Notes on a minibinder for a flagellar protein from Alcanivoracaceae

Target, flagellar protein (possibly one domain of it): MKISADAVSQALSSVAHSALTPRQRVERVLNEVLTEERQTAVPEDLLPPVQQVNGVLRAYGVEFELSEHSGRTIIRLVDRESGEVIREIPPEELITLSERLEQIRGLLIRLTA

Binder, starting design: MSPAEKRKLFAIFEIELPIAERRLEILREAYKSGKISEEDFREAEREFERMRRFFERLAEEVKNQ

In silico complex, binder last:
């Protein structure tokens, strides 16, 4: 079997898993804090904040979709024309958006004037 | 890029900027408490500033349509 330089590089990265890259160090800290926020700051019912943000976003061809998968609520940002999922949004980040809704509305109103 | 596509891209960045800003706030506190290095924090800060500058340029393009 021929082993390429890329395959060797990937194998070395796997073996050196305990040596985190700068991005991995940052993501580890972010995940720790955001997981705690999800457990303490996210309301049980996410439909109202989703509907609030969607009231602004739909005019621009995107929206958030809620679904449930294995008992977890999943939030996805979706292109309304194609149906393509742009990305999944963690619930705590949706709450951040709903809290900043007035700021978002003001900027988008300027675009449509 | 069409005007409709620019408005959609602008809306996506309007979503992403508050999220990125909150993430930078978290990392600033992590740096202050010694959980990440100054270098790691400054790199994250530079990434956020690049995103913000791109958004500002996009906003100017949409405004001038």

Every structure in these notes was computed, and every verdict on binding came from a model's scoring of the modelled interface; nothing was measured at the bench.

The site on the target was formed mostly by helices, with a few strand and loop residues alongside. Much of it was nonpolar: V26, L30, V33 and L34 on one stretch of the target, L97, L101, I104, L108 and L111 on another, and the strand residues V62, F64, L77 and I86 between them. Around this greasy ground lay charged residues of the target, the basic R23, R25, R87 and R100 and the acidic E37, D79, E81 and E93.

The binder was a minibinder of 65 residues, and its first helix did most of the touching. In the starting model, binder I15 sat against target L57, F64, L77 and L97, while binder I26 and L27 covered target L30 and its neighbours. Charged binder residues ringed this core. K8 paired with target D79 and E81, E16 with target R87, E21 with target R100, R22 with target E37, and R23 with target E93. The second helix added D40, paired with target R25, and E47, paired with target R23. Both chains have an R23, so the owner is always stated where it matters.

Edits were tried one at a time, each on the best design so far, called the incumbent. The first incumbent was the starting design. At each edit it is worth pausing to guess the result from the chemistry before reading on.

The first variant was E47F, on the binder's second helix. The grip of the E47F variant on the target was predicted to neither tighten nor loosen, so the starting design remained the incumbent. E47 had formed a salt bridge with target R23. F47 gave that up and rested on target A16 instead, while binder I12 and F13 picked up contacts with target V8 and L12. The likely reading is that the original salt bridge contributed little to the predicted binding.

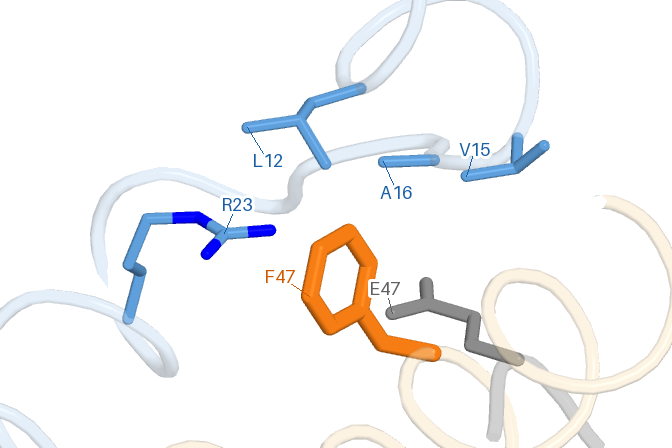
E47F, with the old side chain in gray, the new one in orange and target residues L12, V15, A16 and R23 in blue. Throughout, dashed lines are the polar contacts of just the one model drawn; the text counts only contacts that most of the models share.

Next came R23H, on the binder's first helix. The R23H variant looked, by prediction, like a worse binder than the incumbent, and it was not kept. Binder R23 had lain against target L30 and formed a salt bridge with target E93, even though target R87, also positive, was close by. H23 stayed on L30, reached L34 as well, and kept a hydrogen bond to E93. Elsewhere, binder I19 lost its contact with target L97. Histidine carries a full positive charge much less reliably than arginine, which probably weakened the pairing with E93.

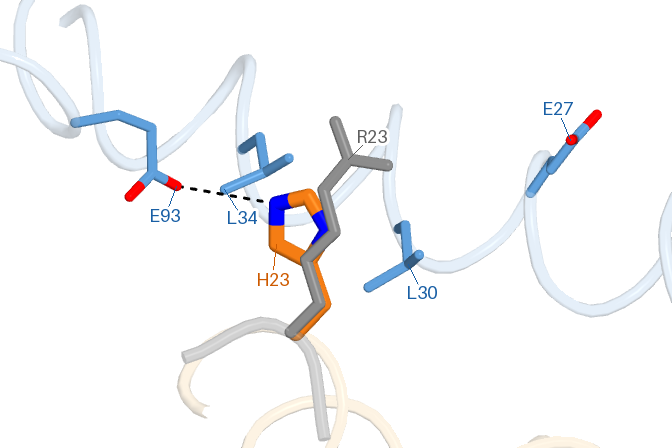
R23H, shown with target residues E27, L30, L34 and E93.

R23I put a purely nonpolar side chain at the same position. In this binder, R23I was predicted to reduce binding, and by a large margin, so the incumbent stood. The arginine it replaced had combined a nonpolar contact with L30 and a salt bridge with E93. For I23 the model offered no placement it could trust, so no new contacts can be described. Isoleucine has no charge to offer E93, and that loss is the probable reason for the drop.

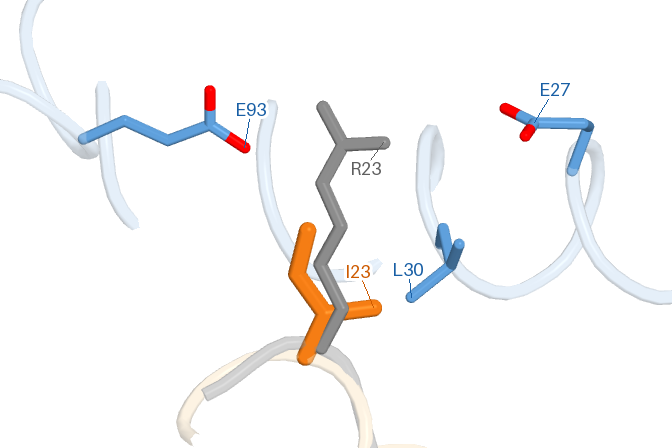
R23I, laid onto the earlier design's pose, with target residues E27, L30 and E93.

E47D returned to the second helix and shortened the acidic side chain while keeping its charge. With E47D in the binder, the complex was expected to form as readily as before, and the incumbent did not change. E47 had paired with target R23, whereas D47 made no lasting contact with the target. Aspartate is a carbon shorter than glutamate, which may be why the pairing was lost. Losing it again made no visible difference to the prediction.

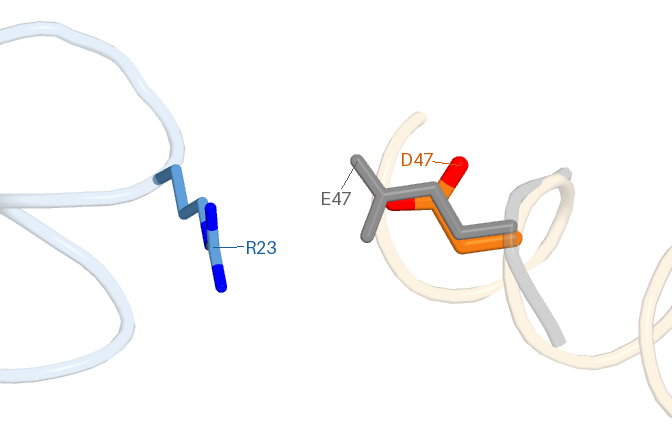
E47D, shown with target residue R23.

E43F was also on the second helix, one turn before position 47. Predicted affinity class for E43F: improved, by a plain margin, and this variant became the new incumbent. E43 had made no steady contact with the target, although target R23 was nearby. F43 lay against target P22 and R23. The probable gain was a broad nonpolar ring covering surface that the glutamate had left unused.

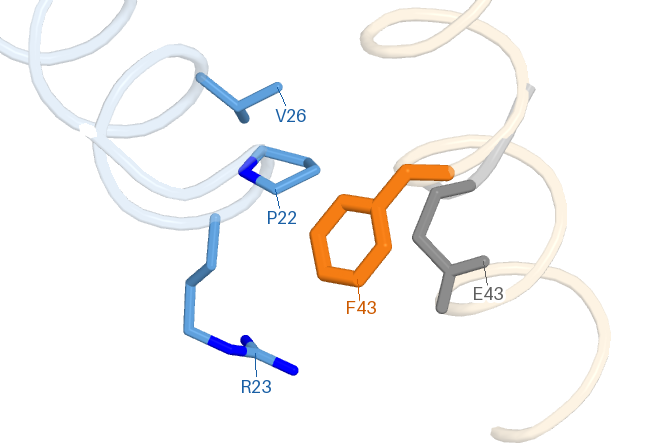
E43F, shown with target residues P22, R23 and V26.

L27K placed a charged side chain on the face of the first helix that met the target. Note on L27K: predicted binding went down, and far down, so E43F was kept as the incumbent. L27 had nestled against target V26, V29 and L30, all of them nonpolar. The model could not place K27 with any confidence, so its new surroundings are unknown. A positive charge is costly to bury among nonpolar side chains, and this is the likely explanation.

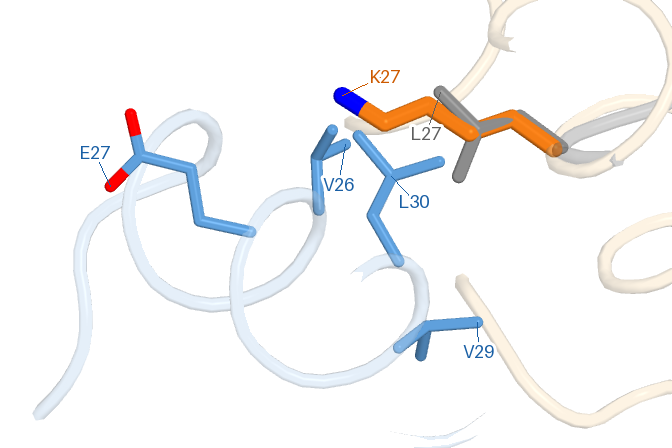
L27K, laid onto the earlier design's pose, with target residues V26, E27, V29 and L30.

P18F was in the middle of the first helix. The grip of the P18F variant on the target was predicted to tighten, plainly, and the variant was carried forward as the incumbent. P18 had touched target L97, R100 and I104. F18 held all three and added T96. Other contacts shifted as well: binder R7 reached target T112, A44 reached V26, and E14 exchanged L107 for L111, while I15 let go of L97 and I19 let go of E93. Phenylalanine has more nonpolar surface than proline, which probably suited the ground around L97 and I104.

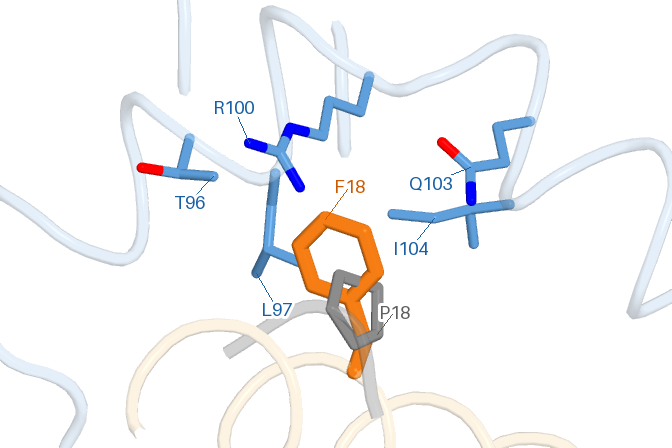
P18F, shown with target residues T96, L97, R100, Q103 and I104.

I19D, one residue further along, exchanged a nonpolar side chain for an acidic one. The I19D variant looked like a worse binder than the incumbent in the prediction, and it was set aside. In the incumbent, I19 rested on target I89. D19 formed a salt bridge with target R87 but also came close to target E93, which carries the same negative charge. Around it, F18 of the binder lost I104 and I12 lost V62, while a few other contacts appeared. Repulsion from E93 may have cancelled whatever the new salt bridge offered.

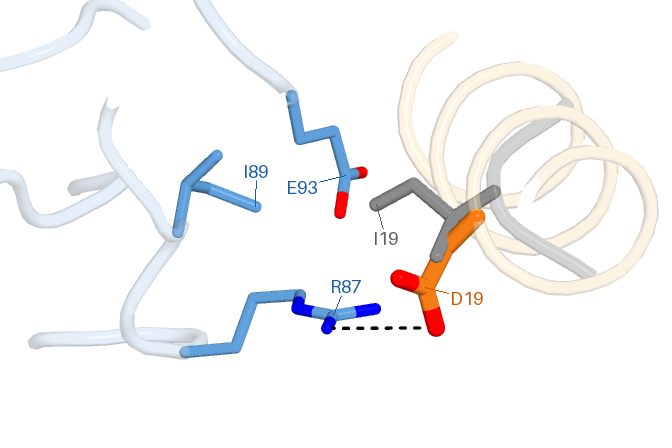
I19D, shown with target residues R87, I89 and E93.

R7K, near the start of the first helix, swapped one positive side chain for another. In this binder, R7K was not predicted to alter binding, and the incumbent stayed. R7 had touched target T112, and K7 touched T112 and Y60. Size changed a little and charge did not, which fits the level result.

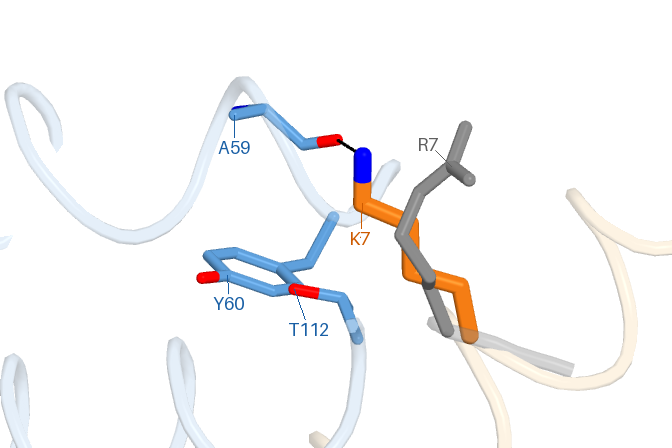
R7K, shown with target residues A59, Y60 and T112.

E14L replaced an acidic side chain on the first helix with a nonpolar one. With E14L in the binder, the complex was expected to form more readily, by a plain margin, and this variant became the incumbent. E14 had been lying against target L108 and L111, a poor match of a charge with leucines. L14 settled on target L101 and I104. Binder F10 gained Y60 and L108, and I15 regained L97, while I19 lost I89 and A44 lost V26. The simplest inference is that a nonpolar side chain suited this nonpolar surface better than a charged one.

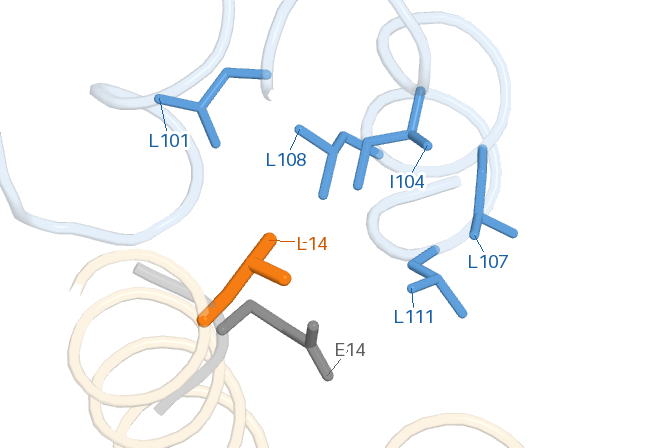
E14L, shown with target residues L101, I104, L107, L108 and L111.

R23F tested an aromatic ring at binder position 23. Predicted affinity class for R23F: severely compromised, and the E14L variant remained the incumbent. R23 had touched target L30 and paired with E93. F23 touched L30, L34 and E93, more neighbours than before, but without the salt bridge. Contacts of F10, L14 and F18 also shifted, some lost and some gained. It seems that added nonpolar contact could not stand in for the positive charge facing E93.

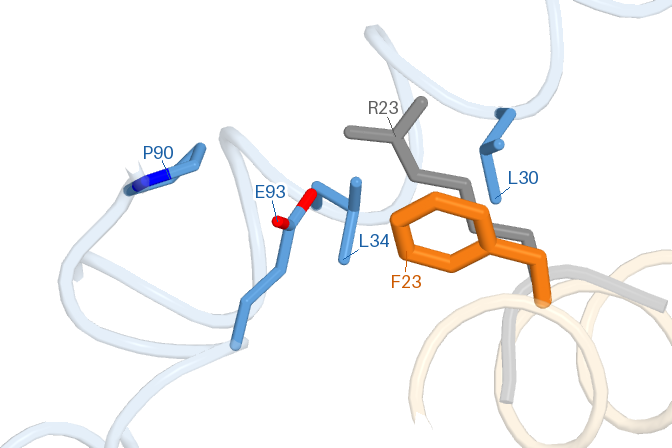
R23F, shown with target residues L30, L34, P90 and E93.

R7M came back to the start of the helix, this time with an uncharged side chain of similar length. Note on R7M: predicted binding went down, and the variant was dropped. In the incumbent, R7 touched target Y60 and T112, and M7 touched the same two. The differences lay elsewhere: F10 lost Y60, L14 exchanged L101 for L107 and L108, and F18 exchanged L97 for Q103. Loss of the positive charge is one possible cause, but no acidic partner for R7 was seen on the target, so the contacts do not settle the matter.

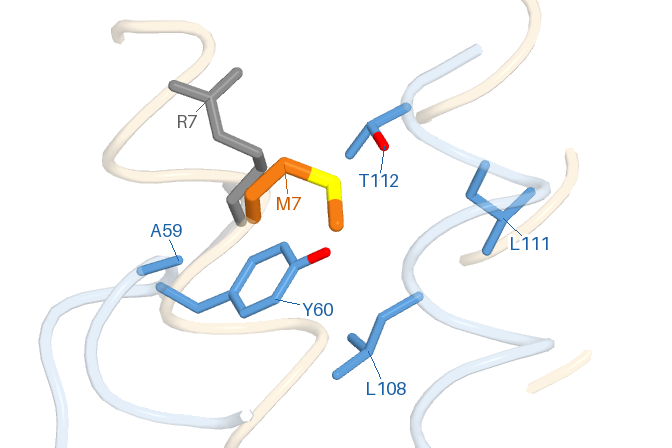
R7M, shown with target residues A59, Y60, L108, L111 and T112.

E47G removed the side chain at position 47 altogether. The grip of the E47G variant on the target was predicted to neither tighten nor loosen, and the incumbent held its place. E47 had its salt bridge with target R23, and G47 had no steady contact at all. Binder M1 and L9 picked up contacts with target S4, A5 and V8. Phenylalanine, aspartate and glycine had now all come out level here, which supports the view that this salt bridge carried little weight.

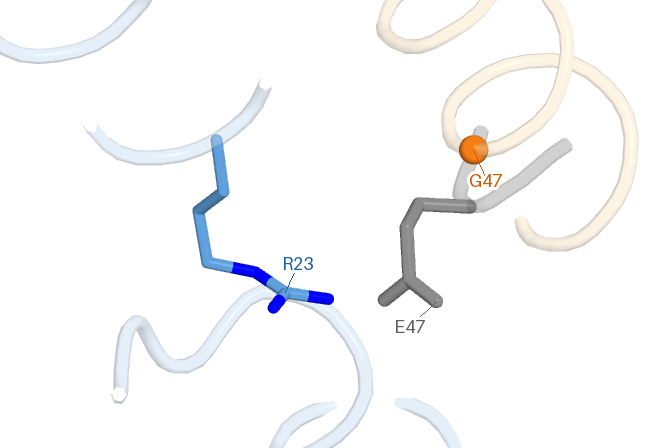
E47G, shown with target residue R23.

M51Q lay further along the second helix. The M51Q variant looked like neither a better nor a worse binder than the incumbent in the prediction, so nothing changed. Neither M51 nor Q51 made a steady contact with the target. With no part in the interface before or after, a level result is what one would expect.

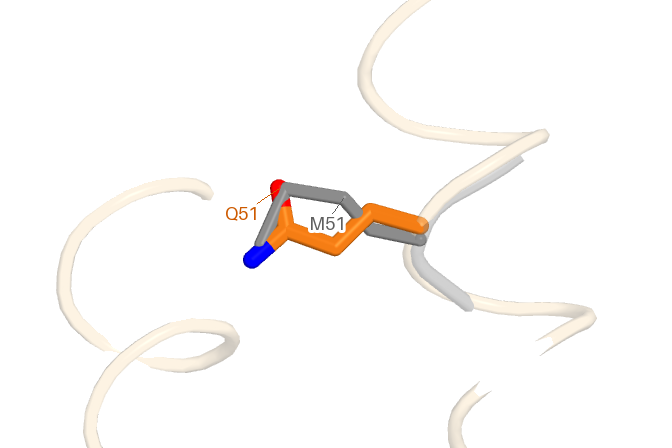
M51Q, with the old side chain in gray and the new one in orange, and no target residue close enough to be drawn.

D40I, near the start of the second helix, exchanged an acidic side chain for a nonpolar one. In this binder, D40I was not predicted to alter binding, and the incumbent was retained. D40 had paired with target R25. I40 lost that salt bridge but lay against both P22 and R25. The nonpolar contact may have made up for the lost charge pairing.

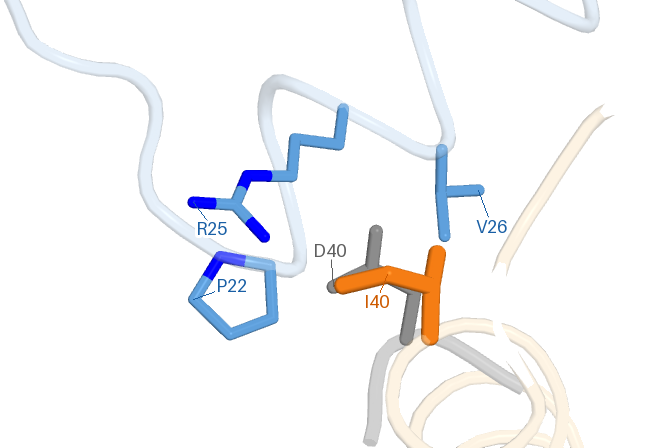
D40I, shown with target residues P22, R25 and V26.

R7Q offered a polar but uncharged side chain at position 7. With R7Q in the binder, the complex was expected to form less readily, and the variant was not kept. R7 had touched target Y60 and T112. Q7 kept T112, adding a hydrogen bond from its side chain to the backbone there, but lost Y60. Nearby, L14 gained L108 and I19 lost L97. As with methionine, the positive charge was gone, and that is the one feature separating both weaker variants from arginine and lysine, though the contacts do not show what the charge was doing.

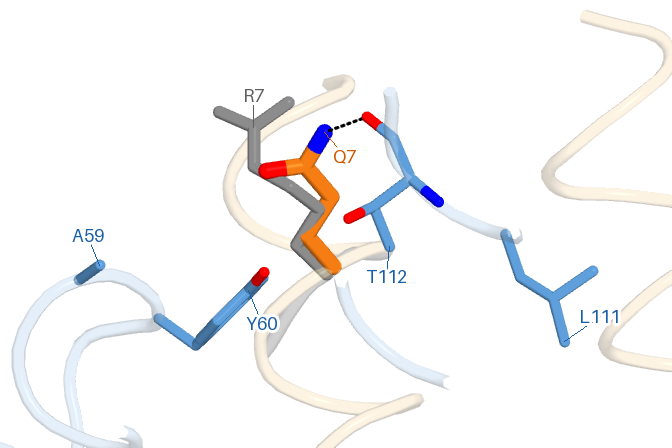
R7Q, shown with target residues A59, Y60, L111 and T112.

R23P put proline at binder position 23. Predicted affinity class for R23P: compromised, by a large margin, and the incumbent stayed. P23 still touched target L30, but the salt bridge with E93 was gone. F10 lost Y60, L14 lost L101 while gaining L107 and L108, and F18 lost L97. As with the other replacements here, the missing positive charge is the likely reason, though proline can also disturb a helix, and this variant cannot separate the two.

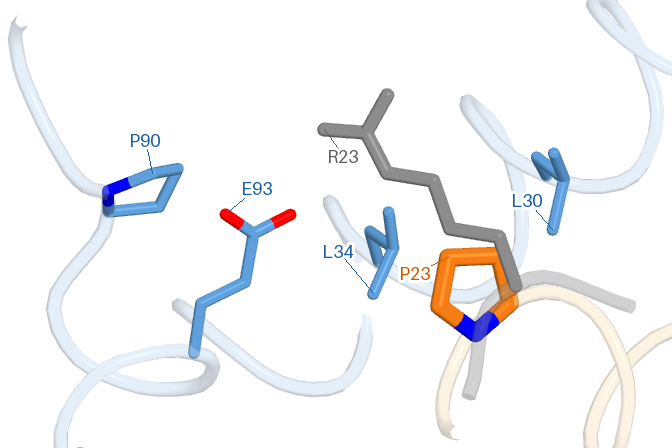
R23P, shown with target residues L30, L34, P90 and E93.

E39F placed an aromatic ring early in the second helix. Note on E39F: predicted binding stayed put, and the incumbent was unchanged. E39 had only grazed target P22 and R25, and F39 lay against P22. The ring found a nonpolar neighbour, yet the prediction did not move. F43 already covered P22 in the incumbent, so a second ring may have had little left to add.

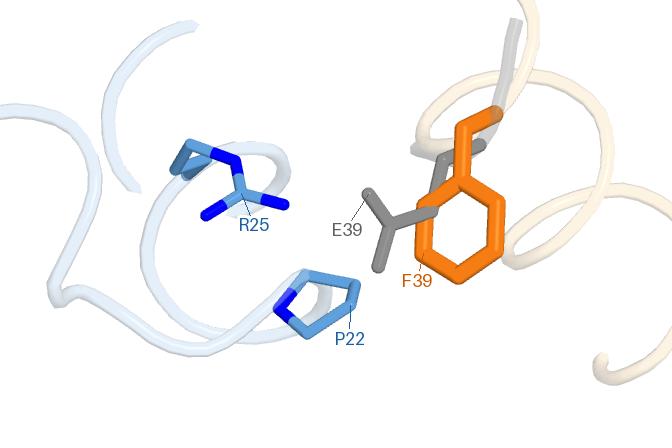
E39F, shown with target residues P22 and R25.

I12V trimmed a nonpolar side chain on the first helix. The grip of the I12V variant on the target was predicted to neither tighten nor loosen, so the incumbent was kept. I12 had touched target V62 and I86, while V12 kept only I86. Valine is smaller than isoleucine but just as nonpolar, and that likeness probably accounts for the level result.

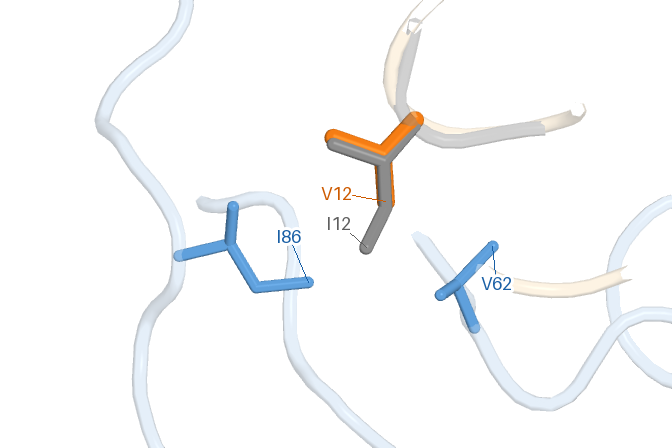
I12V, shown with target residues V62 and I86.

The best design overall was therefore the E14L variant, which also carried the earlier edits E43F and P18F. It was predicted to bind far better than the starting design, and its modelled interface was a confident one. Each of the three edits had earned its place singly.

Final design: MSPAEKRKLFAIFLIELFIAERRLEILREAYKSGKISEEDFRFAEREFERMRRFFERLAEEVKNQ

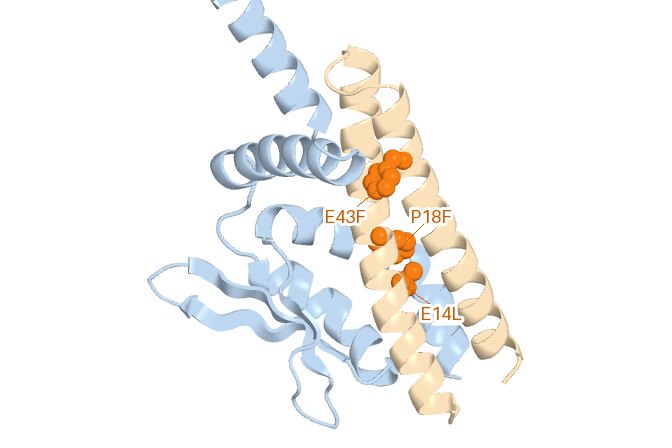
The whole final complex, with the target in pale blue, the binder in pale orange and the side chains that differ from the start as orange spheres.

What did this target want from a binder? The predictions favored a first helix with a nonpolar face, set against the target's own nonpolar side chains and edged with well-placed charges.

Position 23 of the binder gave the clearest lesson. It called for arginine, facing target E93 and lying along L30. Histidine was predicted to be worse, and isoleucine, phenylalanine and proline far worse, even where contact with L30 survived. Lysine was not tried, so whether any positive side chain would do is open.

Position 27 wanted a nonpolar side chain against target V26, V29 and L30, and lysine there was strongly disfavored. Position 19 favored isoleucine over aspartate, which came too close to target E93. Position 18 favored phenylalanine over proline, against L97, R100 and I104. Position 14 favored leucine over glutamate, beside L101 and I104. Position 12 accepted either isoleucine or valine. Position 7 favored arginine or lysine over methionine or glutamine, for reasons the contacts leave unclear.

On the second helix, position 43 favored phenylalanine against target P22 and R23. The rest was forgiving. Position 47 tolerated the loss of its salt bridge three times over, position 40 accepted isoleucine in place of its acid, and changes at 39 and 51 made no difference. Not every salt bridge was worth the same: losing the one at 23 went with large predicted losses, while losing those at 40 and 47 cost nothing visible.

Several other residues, among them I15, I26, K8, E16 and E21, made strong-looking contacts in the final model but were never varied, so their importance is only suggested. For a new design against this site, the predictions favor filling the nonpolar ground with leucine, isoleucine or phenylalanine, keeping arginine opposite E93, and avoiding two things: a charge buried among the target's leucines and valines, and an acid set beside E93.